Mutating an antibody Fv against MCON_1367

The target is the archaeal UPF0235 protein MCON_1367: MDYAEALDSHPLGCIIRFEVVPGSSRLAVPSGFNPWRRSLEARLTEKPSRGRANRQLVEELARILGVDESGIEVIKGEKSGRKLLLVKGIEKDRAVLILKPLLDQ

The starting antibody Fv, numbered sequentially along each chain, is: VH: QVQLVQSGAEVKKPGASVKVSCKASGYTSTNYVMNWVRQATGQGLEWMGWIFFSSGRTGYAQKFQGRVTMTRNTSISTAYMELSSLRSEDTAVYYCARNLFATPNSGMAYWGQGTTVTVSS VL: QSVLTQPPSVSAAPGQKVTISCSGSSSNIGKGLVSWYQQLPGTAPKLLIYDNNKRASGIPDRFSGSKSGTSATLGITGLQTGDEADYYCGTVDLRRGNNYVFGGGTKLTVL

A model of the two together, with the target as the first chain:
Amino acid sequence: MDYAEALDSHPLGCIIRFEVVPGSSRLAVPSGFNPWRRSLEARLTEKPSRGRANRQLVEELARILGVDESGIEVIKGEKSGRKLLLVKGIEKDRAVLILKPLLDQ
Amino acid sequence: QVQLVQSGAEVKKPGASVKVSCKASGYTSTNYVMNWVRQATGQGLEWMGWIFFSSGRTGYAQKFQGRVTMTRNTSISTAYMELSSLRSEDTAVYYCARNLFATPNSGMAYWGQGTTVTVSS
Amino acid sequence: QSVLTQPPSVSAAPGQKVTISCSGSSSNIGKGLVSWYQQLPGTAPKLLIYDNNKRASGIPDRFSGSKSGTSATLGITGLQTGDEADYYCGTVDLRRGNNYVFGGGTKLTVL
Repeated sequence: MDYAEALDSHPLGCIIRFEVVPGSSRLAVPSGFNPWRRSLEARLTEKPSRGRANRQLVEELARILGVDESGIEVIKGEKSGRKLLLVKGIEKDRAVLILKPLLDQ
Repeated sequence: QVQLVQSGAEVKKPGASVKVSCKASGYTSTNYVMNWVRQATGQGLEWMGWIFFSSGRTGYAQKFQGRVTMTRNTSISTAYMELSSLRSEDTAVYYCARNLFATPNSGMAYWGQGTTVTVSS
Repeated sequence: QSVLTQPPSVSAAPGQKVTISCSGSSSNIGKGLVSWYQQLPGTAPKLLIYDNNKRASGIPDRFSGSKSGTSATLGITGLQTGDEADYYCGTVDLRRGNNYVFGGGTKLTVL
């Protein structure tokens, strides 16, 4: 699996495609990879209202990647299950290096 | 080249607090992670916590949660670690250490010279 | 008890090779990036290896790192008396955020 296909380089860092399932019984970021849509998957426990699911996704992604959460923005799909996140302060190749062990198991 | 210079040695009584400073030079960016690591005589390295220098967000080791506070002053490029309710087992050398990348998930590439804190009755 | 387990000591003669092991779990070595540190007597630690197998700036190629599963290894070839030091592995533990953990340390004696 080439998980790098879910990420694009950006001058400020990288962009990550996510497909999210809010209101799940378990929190998992990432929870998988969709090779067809070239997206990472996430299961969120917060409900989809009032930006709660988005905030949880940003917080968990910041924790996993080890970046400051203030540097992560939902730039597309704010009210959708398919989202683009701009992650500042980390290059694509380093983000893939961190994410790959989480996705391989 | 990045250099980290720490404040001088401290002698404290049990129950007191100590605040160690760590000034960074040779670098103007605030986009980095600073760690605090201590080492008692003849013992191994013990990680205490990290701080994102730009935002001030912190993560603390559970052992120190409630006793440690890490802060910074971005205008003078200085990080601080304060440890309260000191006990004799807090006697150690305290190091600041900056990560190679702006993430805790990287190596600590730059180390201060260490600050000896002695807690004695 | 240390989260990351290292042998307490190892020794070898000048010119020989030594390896130092670091055993952990899936939440730390398995998923985190491993670094290795050298601490010469009376000095602050120094970064040798980061990101599992990359040498820090100025570190000679006789120092190497590797990771397999939940274990990491530091290799030192062409041992010199100046390599006598304490060696620590370290990584993040993802179970409780990005808390960092060190191994207990390994004292290398060059005989």

Every structure here is predicted, and every binding outcome is inferred from those predictions rather than measured.

The first candidate combines heavy-chain p.Phe52Tyr and p.Ser106Asp with light-chain p.Asn98Glu. In the starting design, our reference, Phe52 lies against target Val67 and Asp68, Ser106 grazes target Arg94, and Asn98 hydrogen-bonds to the backbone of target Arg63. How well is this version expected to bind?

Result: Probably far less well. No reliable docking emerges, so contacts cannot show which mutation is responsible.

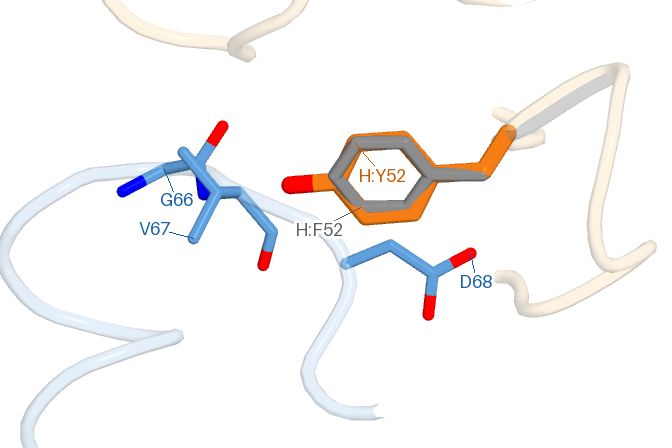
Heavy-chain p.Phe52Tyr overlaid on the earlier pose, with the old side chain gray, the new one orange, and target Gly66, Val67 and Asp68 blue. Each close-up shows one of several predicted models, with close polar atoms joined by dashes; the text goes by what most predictions agree on, which may be fewer bonds.

Next come heavy-chain p.Ala102Pro and light-chain p.Asn98Arg. Ala102, in CDR-H3, only brushes target Gly66, while Asn98 bonds to target Arg63. Is this a better predicted binder than the reference?

Result: Yes, and it becomes the reference. Pro102 skims target Gly66 and Gly89, and Arg98 finds no lasting partner. Heavy-chain Asn105 trades its bond to target Arg94 for contacts with Leu65 and Ile98, while heavy-chain Thr103 loses its hydrogen bonds. Proline may stiffen the loop, but neither mutation is tested alone.

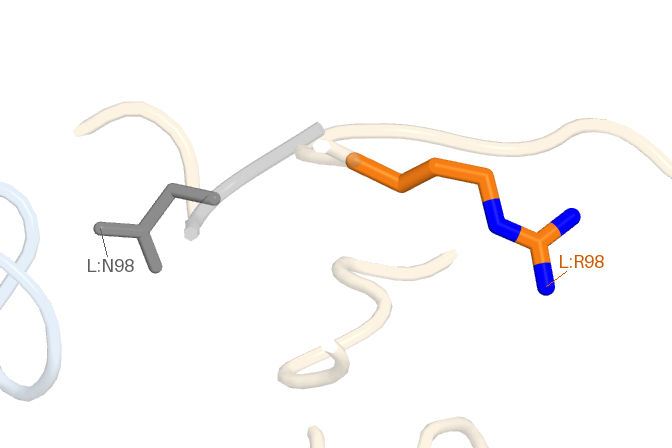
Light-chain p.Asn98Arg, with the old binder overlaid on the new pose and no target residue near enough to draw.

Heavy-chain p.Thr103Ser and p.Pro104Ile arrive with light-chain p.Ala56Pro. Both heavy-chain residues rest on target Gly66, and Ala56 has no consistent contact. Do these mutations leave predicted affinity unchanged?

Result: No, it increases greatly, and all three join the reference. Ser103 hydrogen-bonds to the backbone of target Leu65, and Ile104 bonds backbone to backbone with target Gly66. Proline lacks an amide hydrogen, so replacing it may enable that pairing, though the credit belongs to the set.

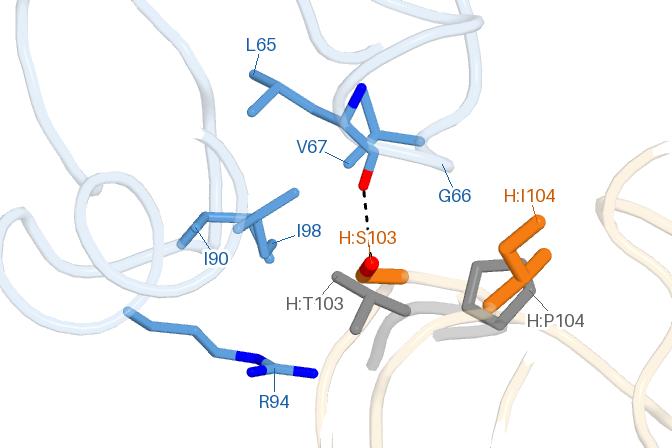
Heavy-chain p.Thr103Ser and p.Pro104Ile with target Leu65, Gly66, Val67, Ile90, Arg94 and Ile98.

Consider heavy-chain p.Phe52Arg and p.Ser106Ile with light-chain p.Leu33Met. Phe52 covers target Gly66 through Asp68, Ser106 grazes target Arg94, and Leu33 leans on target Leu97. True or false: this combination is predicted to favor binding.

Result: False; it strongly disfavors modelled binding, leaving no convincing complex. Arginine may be a poor substitute for a flat, nonpolar ring, but the other mutations could also contribute.

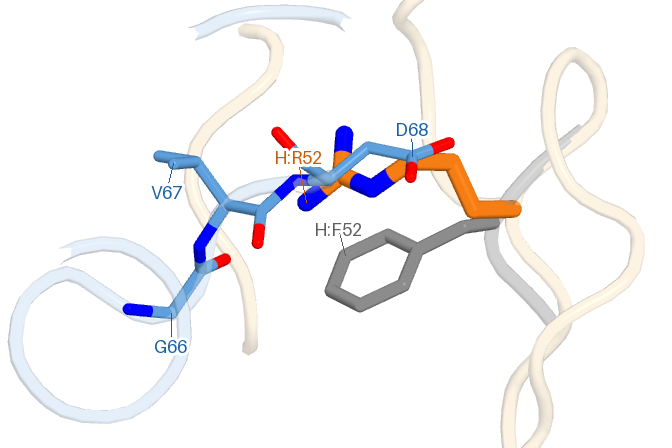
Heavy-chain p.Phe52Arg overlaid on the earlier pose beside target Gly66, Val67 and Asp68.

Another candidate pairs heavy-chain p.Phe52Trp with light-chain p.Asp51Gln. Phe52 sits on the same target loop, and Asp51 forms a salt bridge with target Arg94. How well should it bind?

Result: Probably much less well, and its predicted placement is uncertain. Glutamine removes the charge facing target Arg94, and tryptophan may crowd the loop. Either could explain the loss.

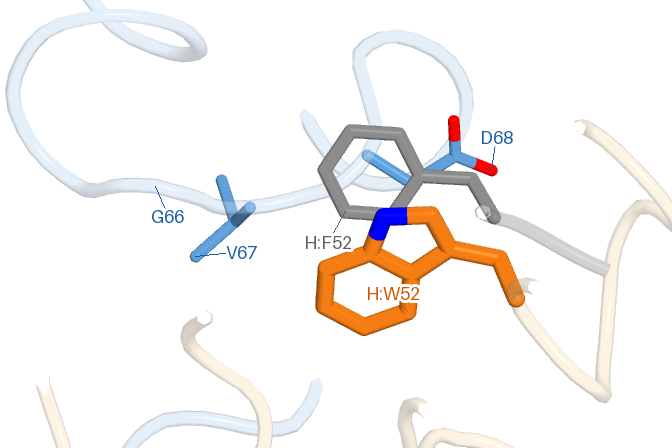
Heavy-chain p.Phe52Trp beside target Gly66, Val67 and Asp68.

Now take heavy-chain p.Ser55Gly and p.Arg57Glu with light-chain p.Lys31Ile. Ser55 hydrogen-bonds to target Asp68, Arg57 pairs with target Glu69, and Lys31 touches target Pro101. Does this candidate beat the reference?

Result: No, it is a far poorer predicted binder, with no dependable binding position. A plausible cause is losing a hydroxyl and reversing a positive charge beside two acidic target residues.

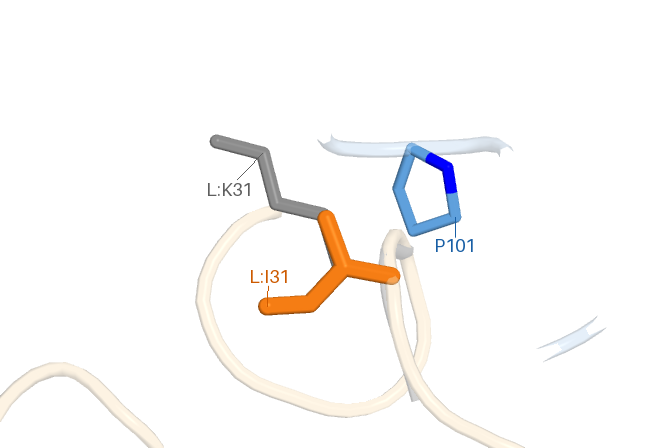
Light-chain p.Lys31Ile overlaid on the earlier pose near target Pro101.

Heavy-chain p.Phe52Arg returns, this time with heavy-chain p.Ser103Arg. Phe52 lies along target Gly66 through Asp68, and Ser103 bonds to the backbone of target Leu65. Does predicted affinity stay intact?

Result: No, it drops sharply, and the Fv has no clear place on the target. Long, charged side chains may fit badly this close to the target's backbone.

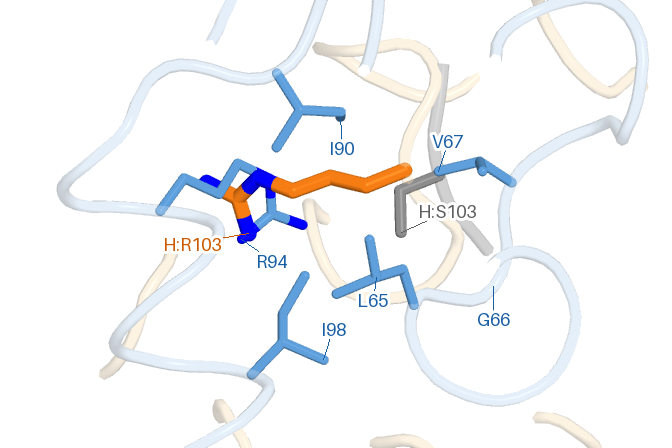
Heavy-chain p.Ser103Arg overlaid on the earlier pose among target Leu65, Gly66, Val67, Ile90, Arg94 and Ile98.

Heavy-chain p.Ser103Trp comes with light-chain p.Leu33Asp. The old residues contact target Leu65 and Leu97, respectively. True or false: the pair is expected to favor binding.

Result: False; predicted binding is far worse, with no trustworthy arrangement to inspect. Tryptophan may be too bulky for serine's place, and aspartate puts a charge against a nonpolar surface.

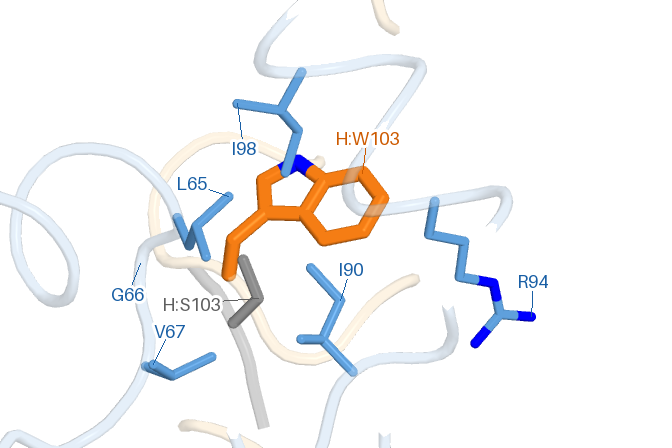
Heavy-chain p.Ser103Trp among target Leu65, Gly66, Val67, Ile90, Arg94 and Ile98.

Light-chain p.Lys31Leu is tried alone. Lys31, in CDR-L1, rests against Pro101 on a target helix. How well is the Fv expected to bind afterward?

Result: Probably better, and this becomes the reference. Leu31 reaches both target Pro101 and Leu102, a nonpolar patch that likely suits leucine better than lysine. Elsewhere, heavy-chain Arg57 gains a salt bridge to target Asp68. The similar isoleucine appeared in a losing candidate, where its companion mutations may have done the harm.

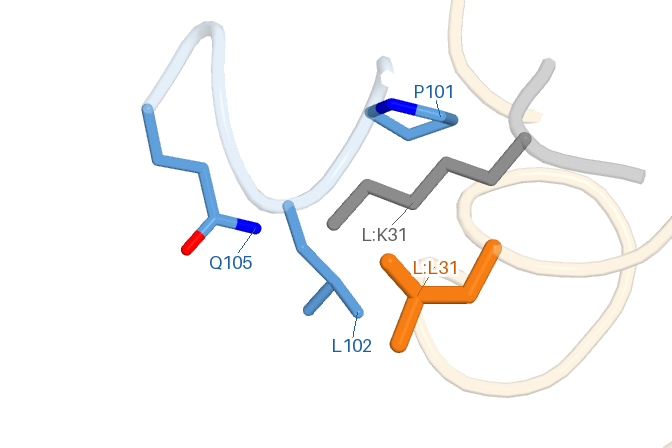
Light-chain p.Lys31Leu with target Pro101, Leu102 and Gln105.

The next pair is heavy-chain p.Ser106Glu and light-chain p.Arg98Tyr. Ser106 lightly meets target Arg94. In the current reference, Arg98 hydrogen-bonds to the backbone of target Ala62 and Val67 and lies against target Arg63. Is this the better binder?

Result: No, it is predicted to be poorer. Glu106 gains a salt bridge to target Arg94, but heavy-chain Asn105 loses its bond to that residue, and Tyr98 keeps only the packing on target Arg63. The new charge pair apparently fails to offset the other changes.

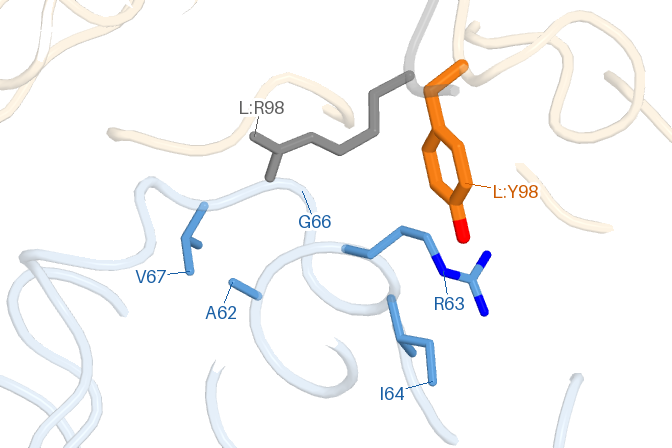
Light-chain p.Arg98Tyr with target Ala62, Arg63, Ile64, Gly66 and Val67.

Light-chain p.Leu33Glu changes a residue nestled against target Leu97 and Ile98. Does it leave predicted affinity intact?

Result: No, it falls steeply. Glu33 still touches target Leu97 but loses Ile98, and heavy-chain contacts rearrange, with Arg57 losing its bridge to target Asp68. The likely cost is holding a carboxylate, which prefers water, against a hydrophobic helix face.

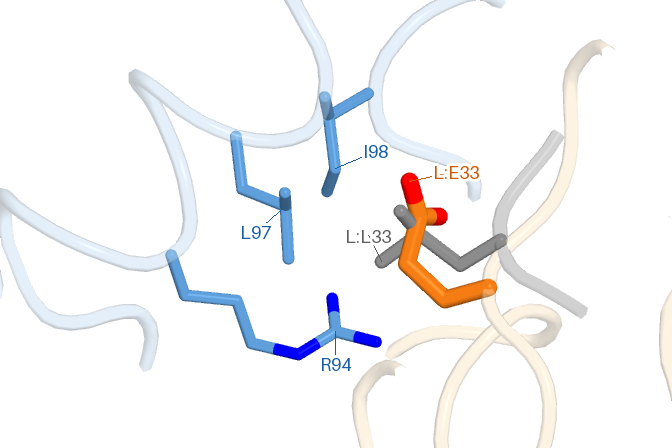
Light-chain p.Leu33Glu with target Arg94, Leu97 and Ile98.

Heavy-chain p.Ser55Glu and p.Pro102Asn come together. Ser55 hydrogen-bonds to target Asp68, and Pro102 sits against target Gly89. True or false: they are predicted to favor binding.

Result: False; they disfavor modelled binding. Glu55 puts negative charge beside target Asp68, heavy-chain Arg57 loses its bridge to target Glu69, and Asn102 only brushes target Gly66 and Val67. Repulsion and lost proline packing may both contribute.

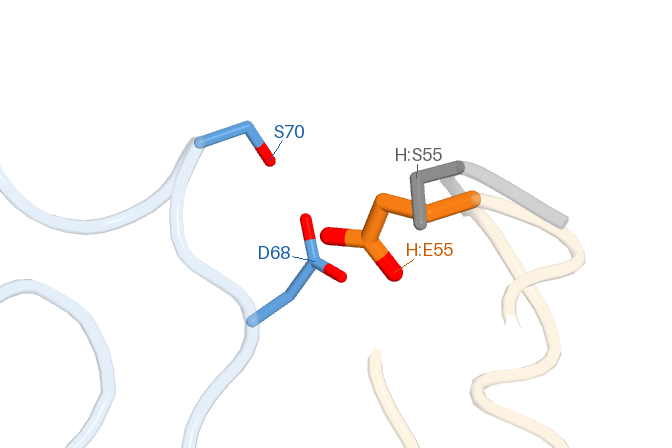
Heavy-chain p.Ser55Glu with target Asp68 and Ser70.

Light-chain p.Arg98Gln replaces the residue contacting target Ala62, Arg63 and Val67. Is this version a better predicted binder than the reference?

Result: No, they are on par, and the reference keeps arginine. Gln98 makes no persistent contact, which suggests that arginine's hydrogen bonds add little net benefit.

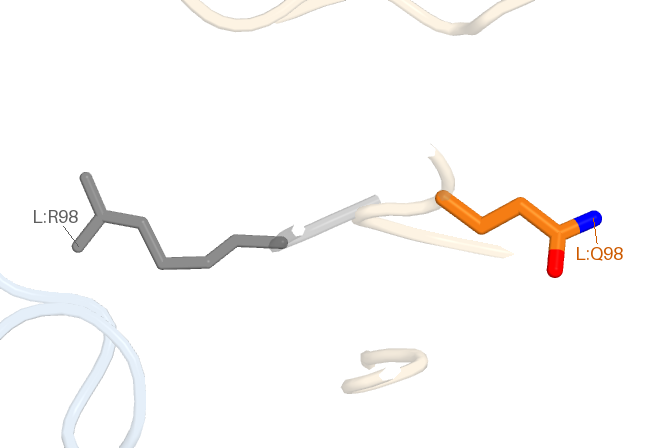
Light-chain p.Arg98Gln, with the old binder overlaid on the new pose and no target residue within drawing range.

Heavy-chain p.Ser55Lys and p.Ser103Ile replace two hydrogen-bonding serines. Ser55 engages target Asp68, and Ser103 the backbone of target Leu65 and Gly66. How well should this candidate bind?

Result: Probably far less well, as the prediction gives no credible complex. Although lysine complements the nearby acids, it may be too long, and isoleucine adds bulk while removing a hydroxyl. Their effects cannot be separated.

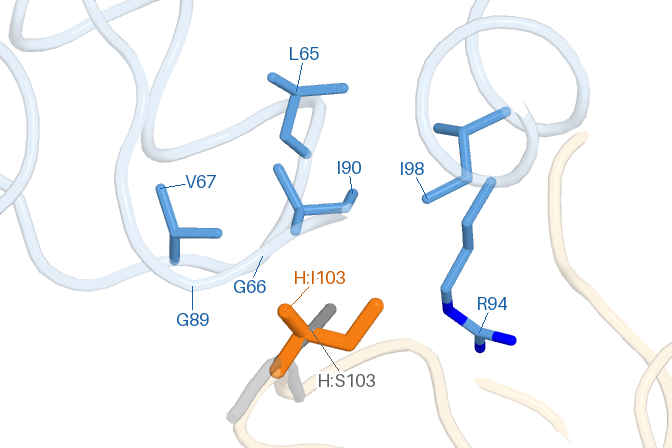
Heavy-chain p.Ser103Ile among target Leu65, Gly66, Val67, Gly89, Ile90, Arg94 and Ile98.

Heavy-chain p.Phe101Asp is paired with light-chain p.Asp51Trp. Phe101 presses on target Arg94, while Asp51 forms a salt bridge with that arginine and touches target Leu97. Is predicted affinity preserved?

Result: No, it drops greatly. Asp101 takes over the salt bridge and Trp51 lies against target Arg94 and Leu97, but the Fv shifts. Heavy-chain Arg57 loses its bridge to target Asp68, and heavy-chain Ser103 its bond to target Gly66. Exchanging the acidic and aromatic roles seems to disturb the wider fit.

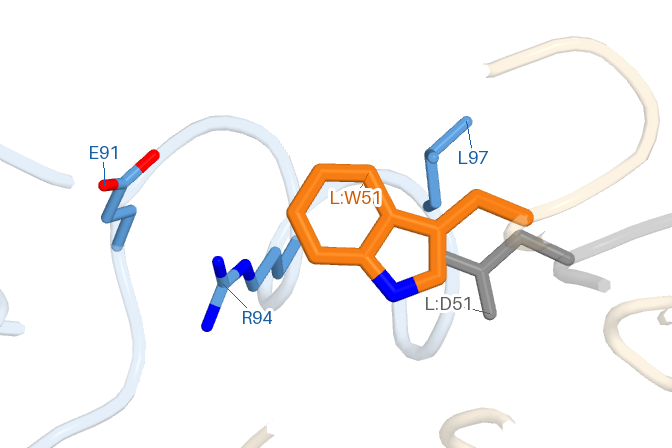
Light-chain p.Asp51Trp with target Glu91, Arg94 and Leu97.

The best design carries heavy-chain p.Ala102Pro, p.Thr103Ser and p.Pro104Ile with light-chain p.Lys31Leu, p.Ala56Pro and p.Asn98Arg. It has a confidently modelled interface and is predicted to bind far better than the start: VH: QVQLVQSGAEVKKPGASVKVSCKASGYTSTNYVMNWVRQATGQGLEWMGWIFFSSGRTGYAQKFQGRVTMTRNTSISTAYMELSSLRSEDTAVYYCARNLFPSINSGMAYWGQGTTVTVSS VL: QSVLTQPPSVSAAPGQKVTISCSGSSSNIGLGLVSWYQQLPGTAPKLLIYDNNKRPSGIPDRFSGSKSGTSATLGITGLQTGDEADYYCGTVDLRRGRNYVFGGGTKLTVL

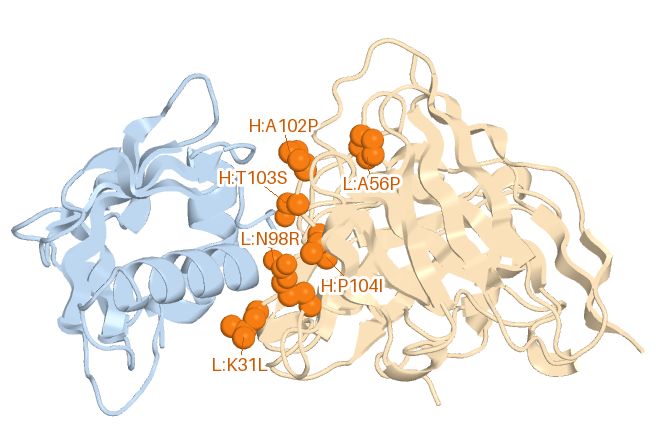
The whole final complex, with the target pale blue, the binder pale orange and side chains that differ from the start as orange spheres.

Along the target's backbone at Leu65 and Gly66, the predictions favor a close, hydrogen-bonded fit from CDR-H3. That means a small polar residue at heavy-chain 103 and an available backbone amide at 104, with Pro102 alongside. At the target's Val67, Asp68 and Glu69, they favor heavy-chain Phe52 for packing, Ser55 for hydrogen bonding and Arg57 for positive charge. Target Arg94 is best served by aromatic heavy-chain Phe101 and acidic light-chain Asp51. All these preferences rest on combined mutations.

The cleanest evidence concerns the target helix bearing Leu97, Ile98, Pro101 and Leu102, where single mutations favor leucine over the charged residues compared at light-chain 31 and 33. Light-chain 98 accepts either arginine or glutamine. The predictions argue against charge on that hydrophobic face, acids beside the target's acidic loop, bulk at heavy-chain 103, and replacing heavy-chain Phe52 or light-chain Asp51.